Designing a minibinder against DinB

The surface covered by the binder on damage-inducible protein DinB, from Bacillales, consisted of an acidic loop and its neighbouring helices, with hydrophobic side chains lying among charged and polar ones. The binder was a helical protein of 94 residues.

Target sequence: MLTLFRYNWQVREEWFDWCEGVPDEDFTRERIGGVGSFLRTLWYIVDSEYSWIRATVEEPDVQLPFERYQTLSQVRALSNTCHHEICPVIEQWTPDMDSKKVHASWRPGETFSSEQVFRHVIAHEIHHMGQLSIWARDIGREPVSANLLDRSLG

Starting binder: SKKEYEDAVDKLLEASLNDKSTYEDLVEALKEVRKYADDLRKKVIDKALEFLEKKLKNAPGAKLRKFVRVFGLILLQPGEKMVKAFNALIAHNQ

Backbone model:
């Protein structure tokens, strides 16, 4: 489980680097599929991870309003800030914690296992990265590599 | 101004990410945010400074920096949501 989080974080950093070469118009343009743009997709990945992982440790929800995070620099800084809190939670997780019940304030009345939440967060980011790859080709650019086997993931 | 406030919050967040930041460094950064804050946010920041002194001054550095980091994110929310999130943060850290 930890290896897939490290894959996602590594690929996310590469997408941030990749986006530095994208004109602002292409970065913010509304597109078919996903959640609408490179900008909104990267923000959504960060916001979703932050909210769900905090819920696994019973932290109160902190909303990350999209309207505040309207540039690559802002979303990248947000990702880094959130990661400082998220990373220790995931790295300190053990298999015996997988059955721990999770409640999220935005999903009232629903109960999840921590394992379900971790797998959801992993899968959710991978899914949205696939959309970035499609849009990268739409603007004539080579996407970030999705290959896991060539990466050092500790 | 709004830009000066947001720039000060960004510097607060940077300080919260630095493992070498002391309690005094974080308090100074918070006071800089307060300088550019509106009246509501000044009141909230004053309450946060009081909580830091009374409850977190002698806490482990990682816990102190996490509190300040989360508070910095809260300070970028619209006023009504910001107050609700701040109250939840305080309750959680009792």
């Amino acid at each position: 489980m930890l290896t897939l989080f490290r894959y996602n974080w590594q690929v996310r950093e590469e997408w941030f680097d990749w986006c530095e070469g994208v004109p602002d118009e292409d970065f913010t343009r509304e597109r078919i599929g996903g959640v609408g743009s490179f900008l909104r997709t990267l923000w959504y990945i960060v916001d979703s991870e932050y909210s769900w992982i905090r819920a696994t440790v019973e932290e109160p929800d902190v909303q990350l309003p999209f309207e505040r995070y309207q540039t690559l620099s802002q979303v990248r800084a947000l990702s880094n800030t959130c990661h400082h809190e998220i990373c220790p939670v995931i790295e300190q997780w053990t298999p015996d914690m997988d059955s721990k019940k999770v409640h999220a304030s935005w999903r009232p009345g629903e109960t999840f296992s921590s394992e379900q939440v971790f797998r959801h967060v992993i899968a959710h980011e991978i899914h949205h990265m696939g959309q970035l790859s499609i849009w990268a080709r739409d603007i004539g650019r080579e996407p970030v590599s999705a290959n896991l086997l060539d990466r050092s993931l500790g | 101004s709004k830009k000066e406030y947001e720039d000060a919050v960004d510097k607060l967040l940077e300080a919260s990410l630095n493992d070498k930041s002391t309690y005094e460094d974080l308090v100074e950064a918070l006071k800089e945010v307060r300088k550019y804050a509106d009246d509501l946010r000044k009141k909230v920041i004053d309450k946060a400074l009081e909580f830091l002194e009374k409850k977190l001054k002698n806490a482990p550095g990682a816990k102190l920096r996490k509190f300040v980091r989360v508070f910095g994110l809260i300070l970028l929310q619209p006023g009504e949501k910001m107050v609700k999130a701040f109250n939840a943060l305080i309750a959680h850290n009792q």

All structures and outcomes here were computed rather than measured, and real binding may differ. Each variant was made by mutating the best binder so far, called the template.

1. The variant p.Ser1Met + p.Leu73Phe ranked worse than the starting design. Leu73, in binder helix 4, had nestled against target Tyr50, Leu64 and Thr81. Phenylalanine kept these partners and also reached target Leu78 and Cys82, while binder residue 1 made no lasting contact in either form. The added contacts did not explain the decline, though the ring may have fitted less comfortably.

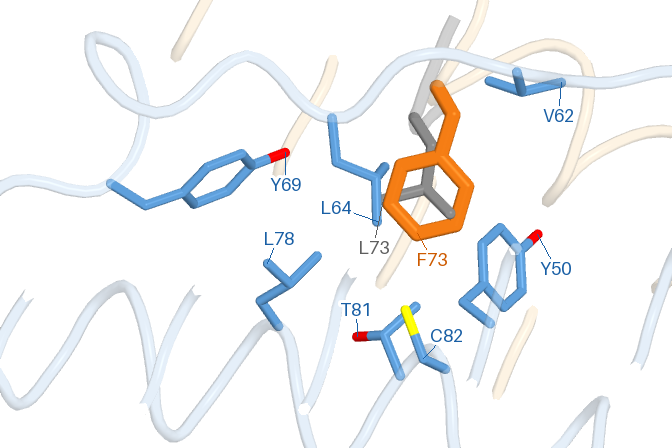
The p.Leu73Phe site with target Tyr50, Leu64 and Thr81, showing the old side chain in gray, the new in orange and target residues in blue. In every panel, a dashed line is a polar contact in that particular model; only those that persist from model to model count as bonds in the text.

2. With p.Lys66Tyr + p.Leu73Trp, the modelled interaction became far weaker, and the binder could not be placed reliably. Lys66, also in helix 4, had formed salt bridges with target Glu59 and Glu85, which neutral tyrosine cannot make. The lost charge, crowding by the bulky tryptophan, or both could have been responsible.

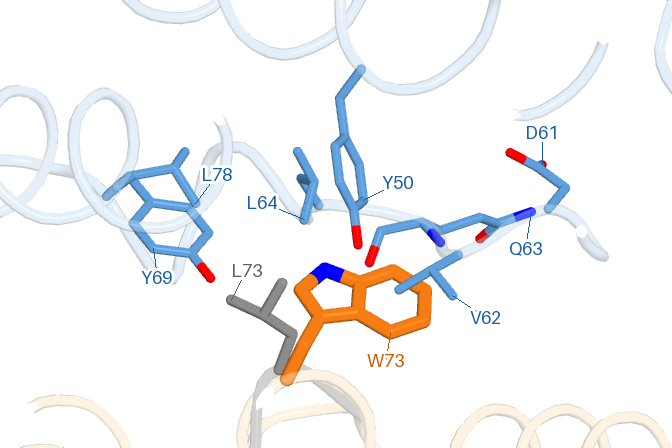
The p.Leu73Trp mutation laid onto the template's pose, with target Tyr50, Val62 and Leu64.

3. The single mutation p.Leu17His ranked far worse. Leu17, in binder helix 1, had rested against target Thr81 and His84, and no dependable arrangement emerged with histidine. A polar ring was probably a poor substitute for the aliphatic side chain on this patch.

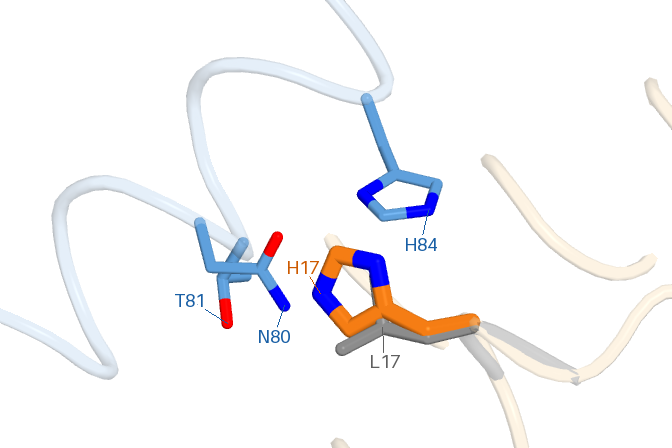
The p.Leu17His mutation laid onto the template's pose, beside target Asn80, Thr81 and His84.

4. The pair p.Lys81His + p.His92Lys was predicted to bind far better and became the template. In binder helix 5, residue 81 exchanged its hydrogen bond to target Gln63 for packing, while residue 92 stayed against target Glu59 and Pro60 but lost its hydrogen bond to Glu59. Binder Gln77 also lost its bond to the backbone of target Gln63. These losses did not account for the gain. Lysine's positive charge may have suited the acidic loop, but neither mutation was tested alone.

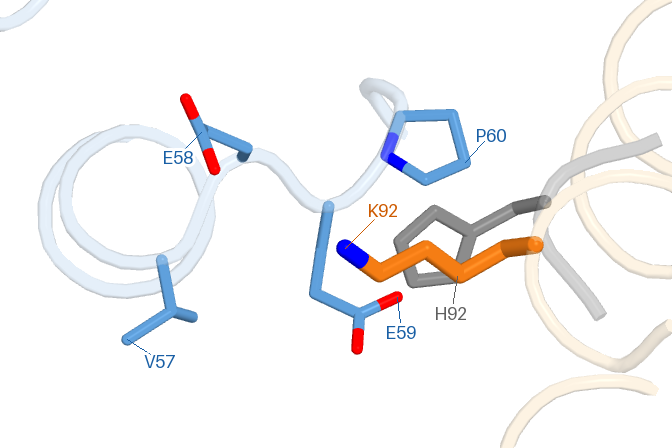
The p.His92Lys site with target Val57, Glu58, Glu59 and Pro60.

5. Introducing p.Arg41Tyr left the ranking essentially unchanged, and the template was kept. Neither side chain at this helix 3 position engaged the target consistently, which fitted the neutral result. Binder Gln77 regained its hydrogen bond to the backbone of target Gln63 without evident benefit.

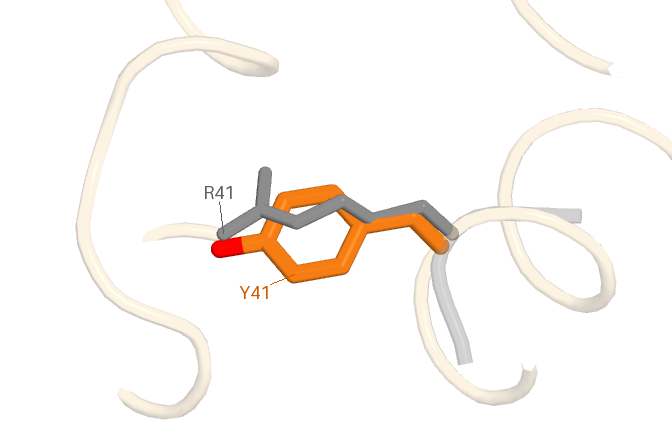
The p.Arg41Tyr site, with no target residue near enough to draw.

6. Combining p.Lys66His + p.Val70Tyr made the modelled interaction much weaker and left the binder's placement uncertain. Binder Lys66 had paired with target Glu59 and lain against Glu85, while Val70, in the same helix, had only grazed target Tyr50, Arg54, Val62 and Glu85. Mostly neutral histidine probably could not sustain the salt bridge, and tyrosine may have lacked room.

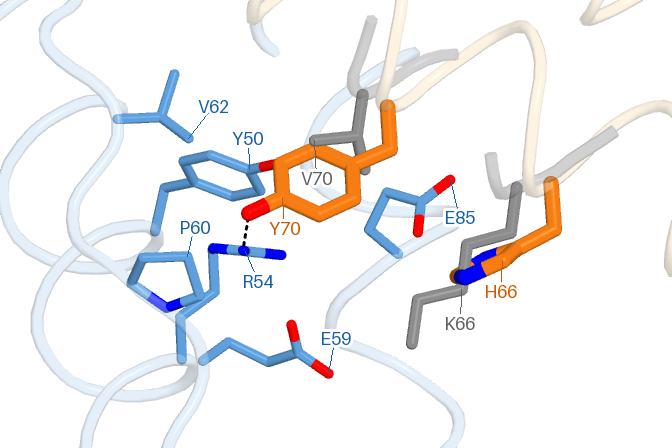
The p.Lys66His + p.Val70Tyr sites among target Tyr50, Arg54, Glu59 and Glu85.

7. The variant p.Gln77His was predicted to bind far worse. Gln77, in the binder loop after helix 4, had leaned on target Gln63, whereas histidine gave no trustworthy model of the complex. A flexible amide may have followed the target loop more easily than a rigid ring.

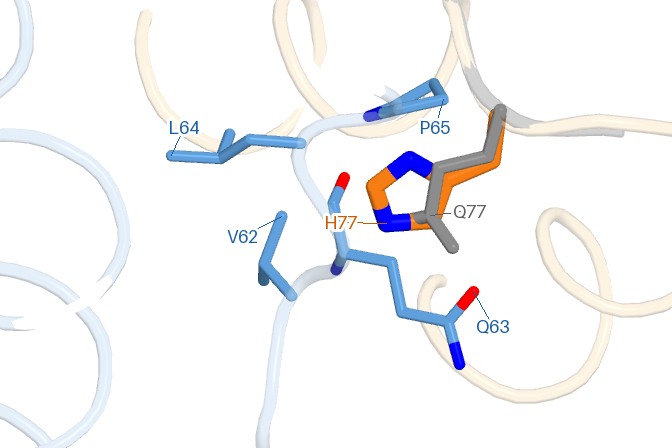
The p.Gln77His mutation laid onto the template's pose, alongside target Val62, Gln63, Leu64 and Pro65.

8. With p.His81Asn + p.Lys84Glu, the design ranked better, and both mutations were carried forward. Asn81 hydrogen-bonded to target Gln63, where histidine had only packed, and binder Gln77 recovered its bond to that residue's backbone. Residue 84, also in helix 5, had no stable partner before or after. The small amide offered a plausible explanation, although the charge reversal at 84 could have contributed.

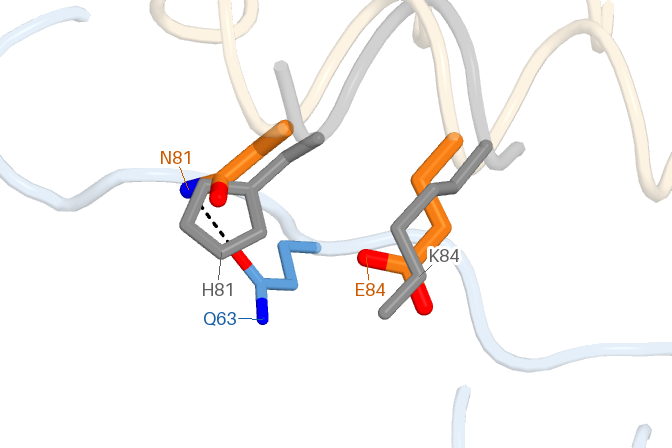
The p.His81Asn + p.Lys84Glu sites with target Gln63.

9. Predicted binding was much worse for p.Ala8Lys + p.Lys92His, which yielded no reliable arrangement on the target. Ala8, in binder helix 1, had made no lasting contact, but binder Lys92 had lain along target Glu59 and Pro60 and hydrogen-bonded to the backbone of Glu58. Together with variant 4, this suggested a preference for lysine at 92, though Lys8 might also have disturbed the binder's fold.

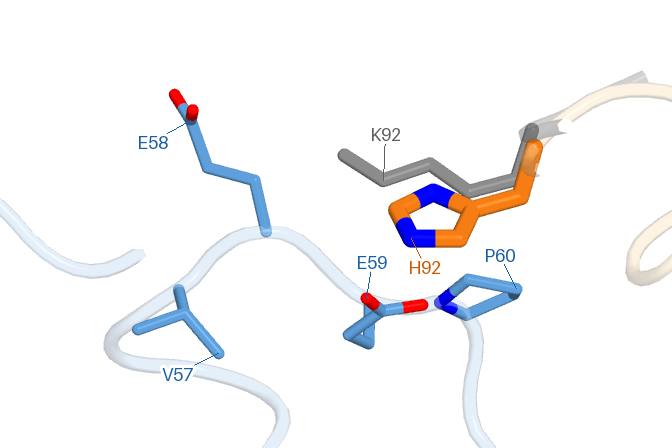
The p.Lys92His mutation laid onto the template's pose, near target Glu58, Glu59 and Pro60.

10. The mutation p.Ala85Ser strengthened the modelled interaction and joined the template. Alanine at this helix 5 position had lacked a steady partner, whereas serine just brushed target Asp61. A small hydroxyl may have suited the polar loop, but so light a contact explained the gain only partly.

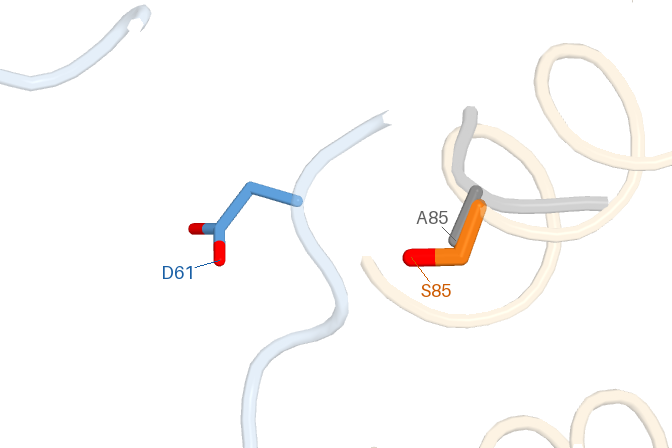
The p.Ala85Ser site with target Asp61.

11. The variant p.Glu6Leu ranked worse. Glu6, in binder helix 1, had packed against target Arg68 and formed a salt bridge with it, while leucine hardly reached it. The bridges from binder Asp10 to target Arg68 and from binder Lys66 to target Glu85 also disappeared, and binder Arg41 ended up near the like-charged Arg68. The acid had probably helped hold that target arginine in place.

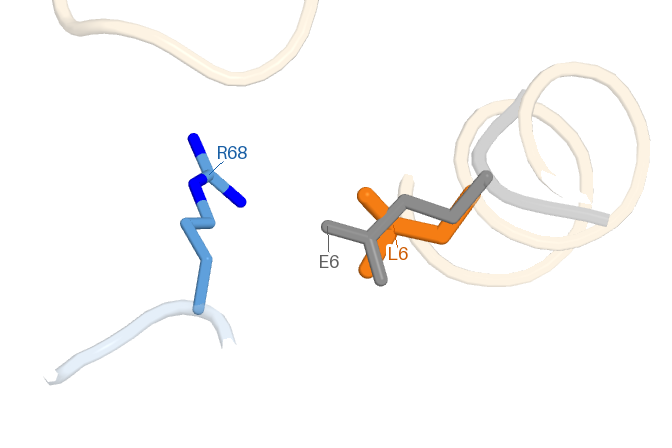
The p.Glu6Leu site with target Arg68.

12. The modelled interaction weakened with p.Asp10Ser + p.Leu13Gln, both in helix 1. Serine lost the aspartate's salt bridge to target Arg68, which now lay near the positive binder residues Lys2 and Arg41. Residue 13 skimmed target Thr81 in both forms. The missing acid was the likelier cause, although it was not isolated.

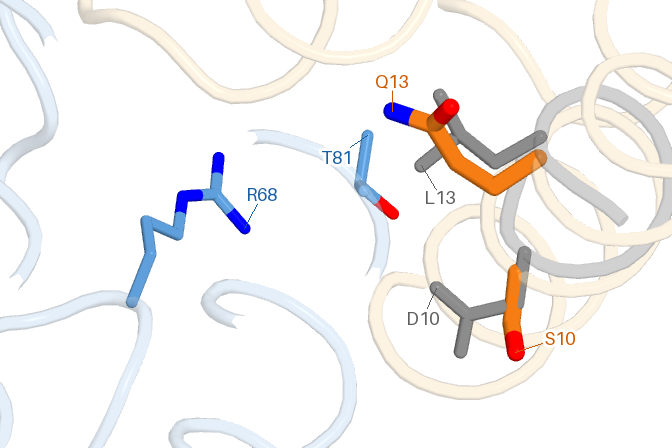
The p.Asp10Ser + p.Leu13Gln sites with target Arg68 and Thr81.

13. The double mutation p.Leu76His + p.Gln77His ranked far worse. Leu76, in binder helix 4, had rested on target Arg68. Histidine kept that contact, adding a backbone hydrogen bond to Arg68 and packing against target Tyr69. Binder His77 retained the bond to the backbone of target Gln63 and pressed against Val62 and Gln63, but binder Asp10 lost its salt bridge. Given variant 7, His77 may have been enough to cause the decline.

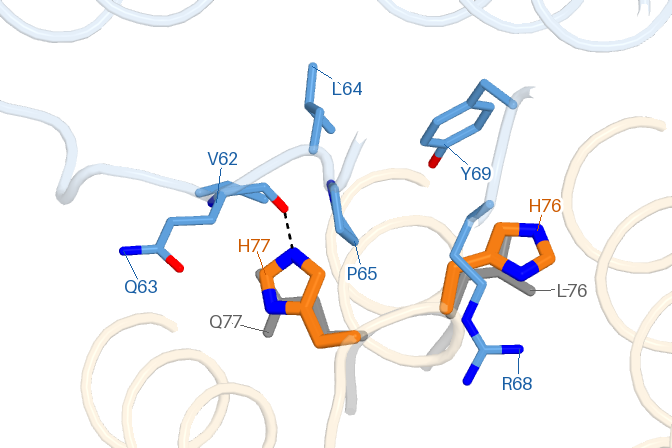
The p.Leu76His + p.Gln77His sites with target Val62, Gln63, Arg68 and Tyr69.

14. For p.Leu76Tyr + p.Ser85Arg, predicted binding was far worse. Binder Tyr76 added a hydrogen bond to its packing against target Arg68, and binder Arg85 bonded to the backbone of target Asp61, which serine had only brushed. However, the binder shifted, and its Lys66 lost the bridge to target Glu85. The larger side chains may have gained local bonds at the expense of the overall fit.

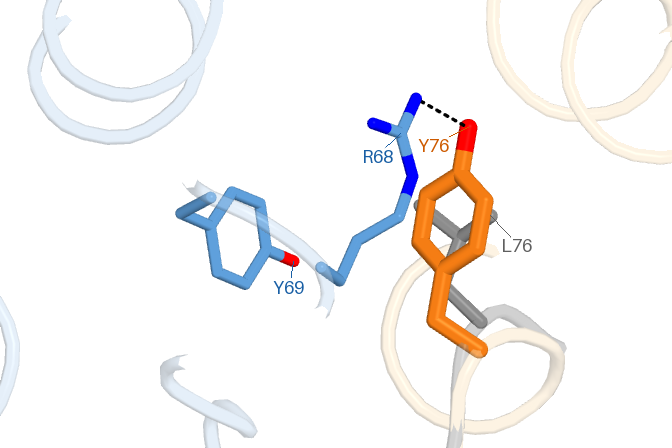
The p.Leu76Tyr site with target Arg68 and Tyr69.

15. The variant p.Val70Tyr + p.Ser85Lys ranked much worse, and its position on the target was unresolved. Two small binder residues with only glancing contacts had become large ones. Crowding would fit variants 6 and 14 as well, but neither position was ever enlarged this much on its own.

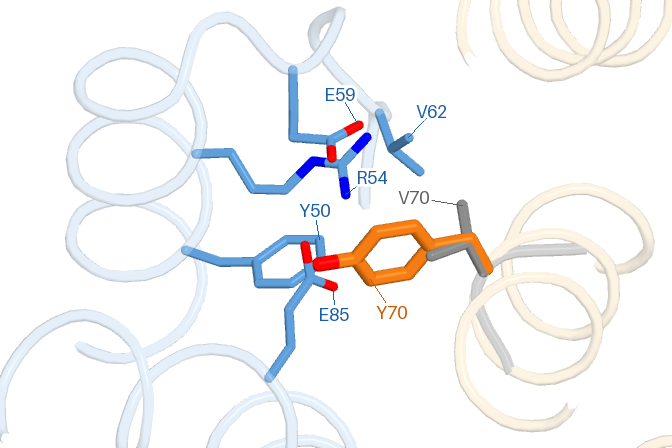
The p.Val70Tyr mutation laid onto the template's pose, among target Tyr50, Arg54, Val62 and Glu85.

The best design was variant 10, carrying p.Lys81Asn + p.Lys84Glu + p.Ala85Ser + p.His92Lys relative to the start. It ranked far better than the starting binder, and its interface was predicted with confidence.

Final binder: SKKEYEDAVDKLLEASLNDKSTYEDLVEALKEVRKYADDLRKKVIDKALEFLEKKLKNAPGAKLRKFVRVFGLILLQPGENMVESFNALIAKNQ

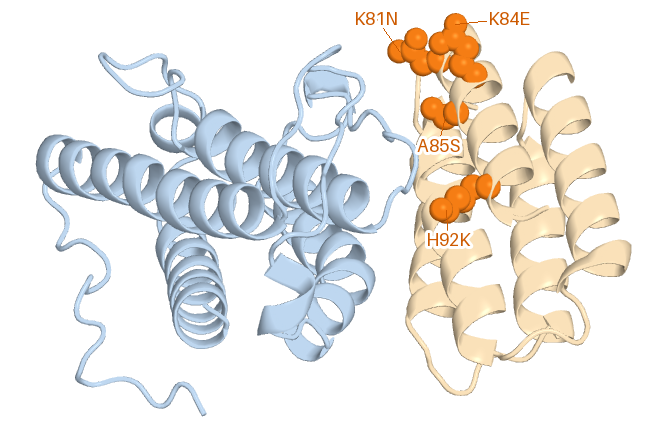
The whole final complex, with the target pale blue, the binder pale orange and side chains that differ from the start as orange spheres.

The predictions favored a binder with aliphatic packing: Leu73 against target Tyr50, Leu64 and Thr81, Leu17 against target Thr81 and His84, and Leu76 against target Arg68. They also favored complementary charges, with binder Glu6 and Asp10 facing target Arg68, binder Lys66 bridging target Glu59 and Glu85, and binder Lys92 beside the acidic loop. Along that loop, the preferred binder residues were neutral and polar: Gln77, Asn81 and Ser85. Binder Arg69, Ile74, Pro78 and Ala88 supplied further packing but were never varied.

The changes to avoid, by the same predictions, were removal of those charges, histidine at binder position 17 or 77 and, on the less certain evidence of paired mutations, aromatic rings at 70, 73 or 76 and long basic side chains at 85.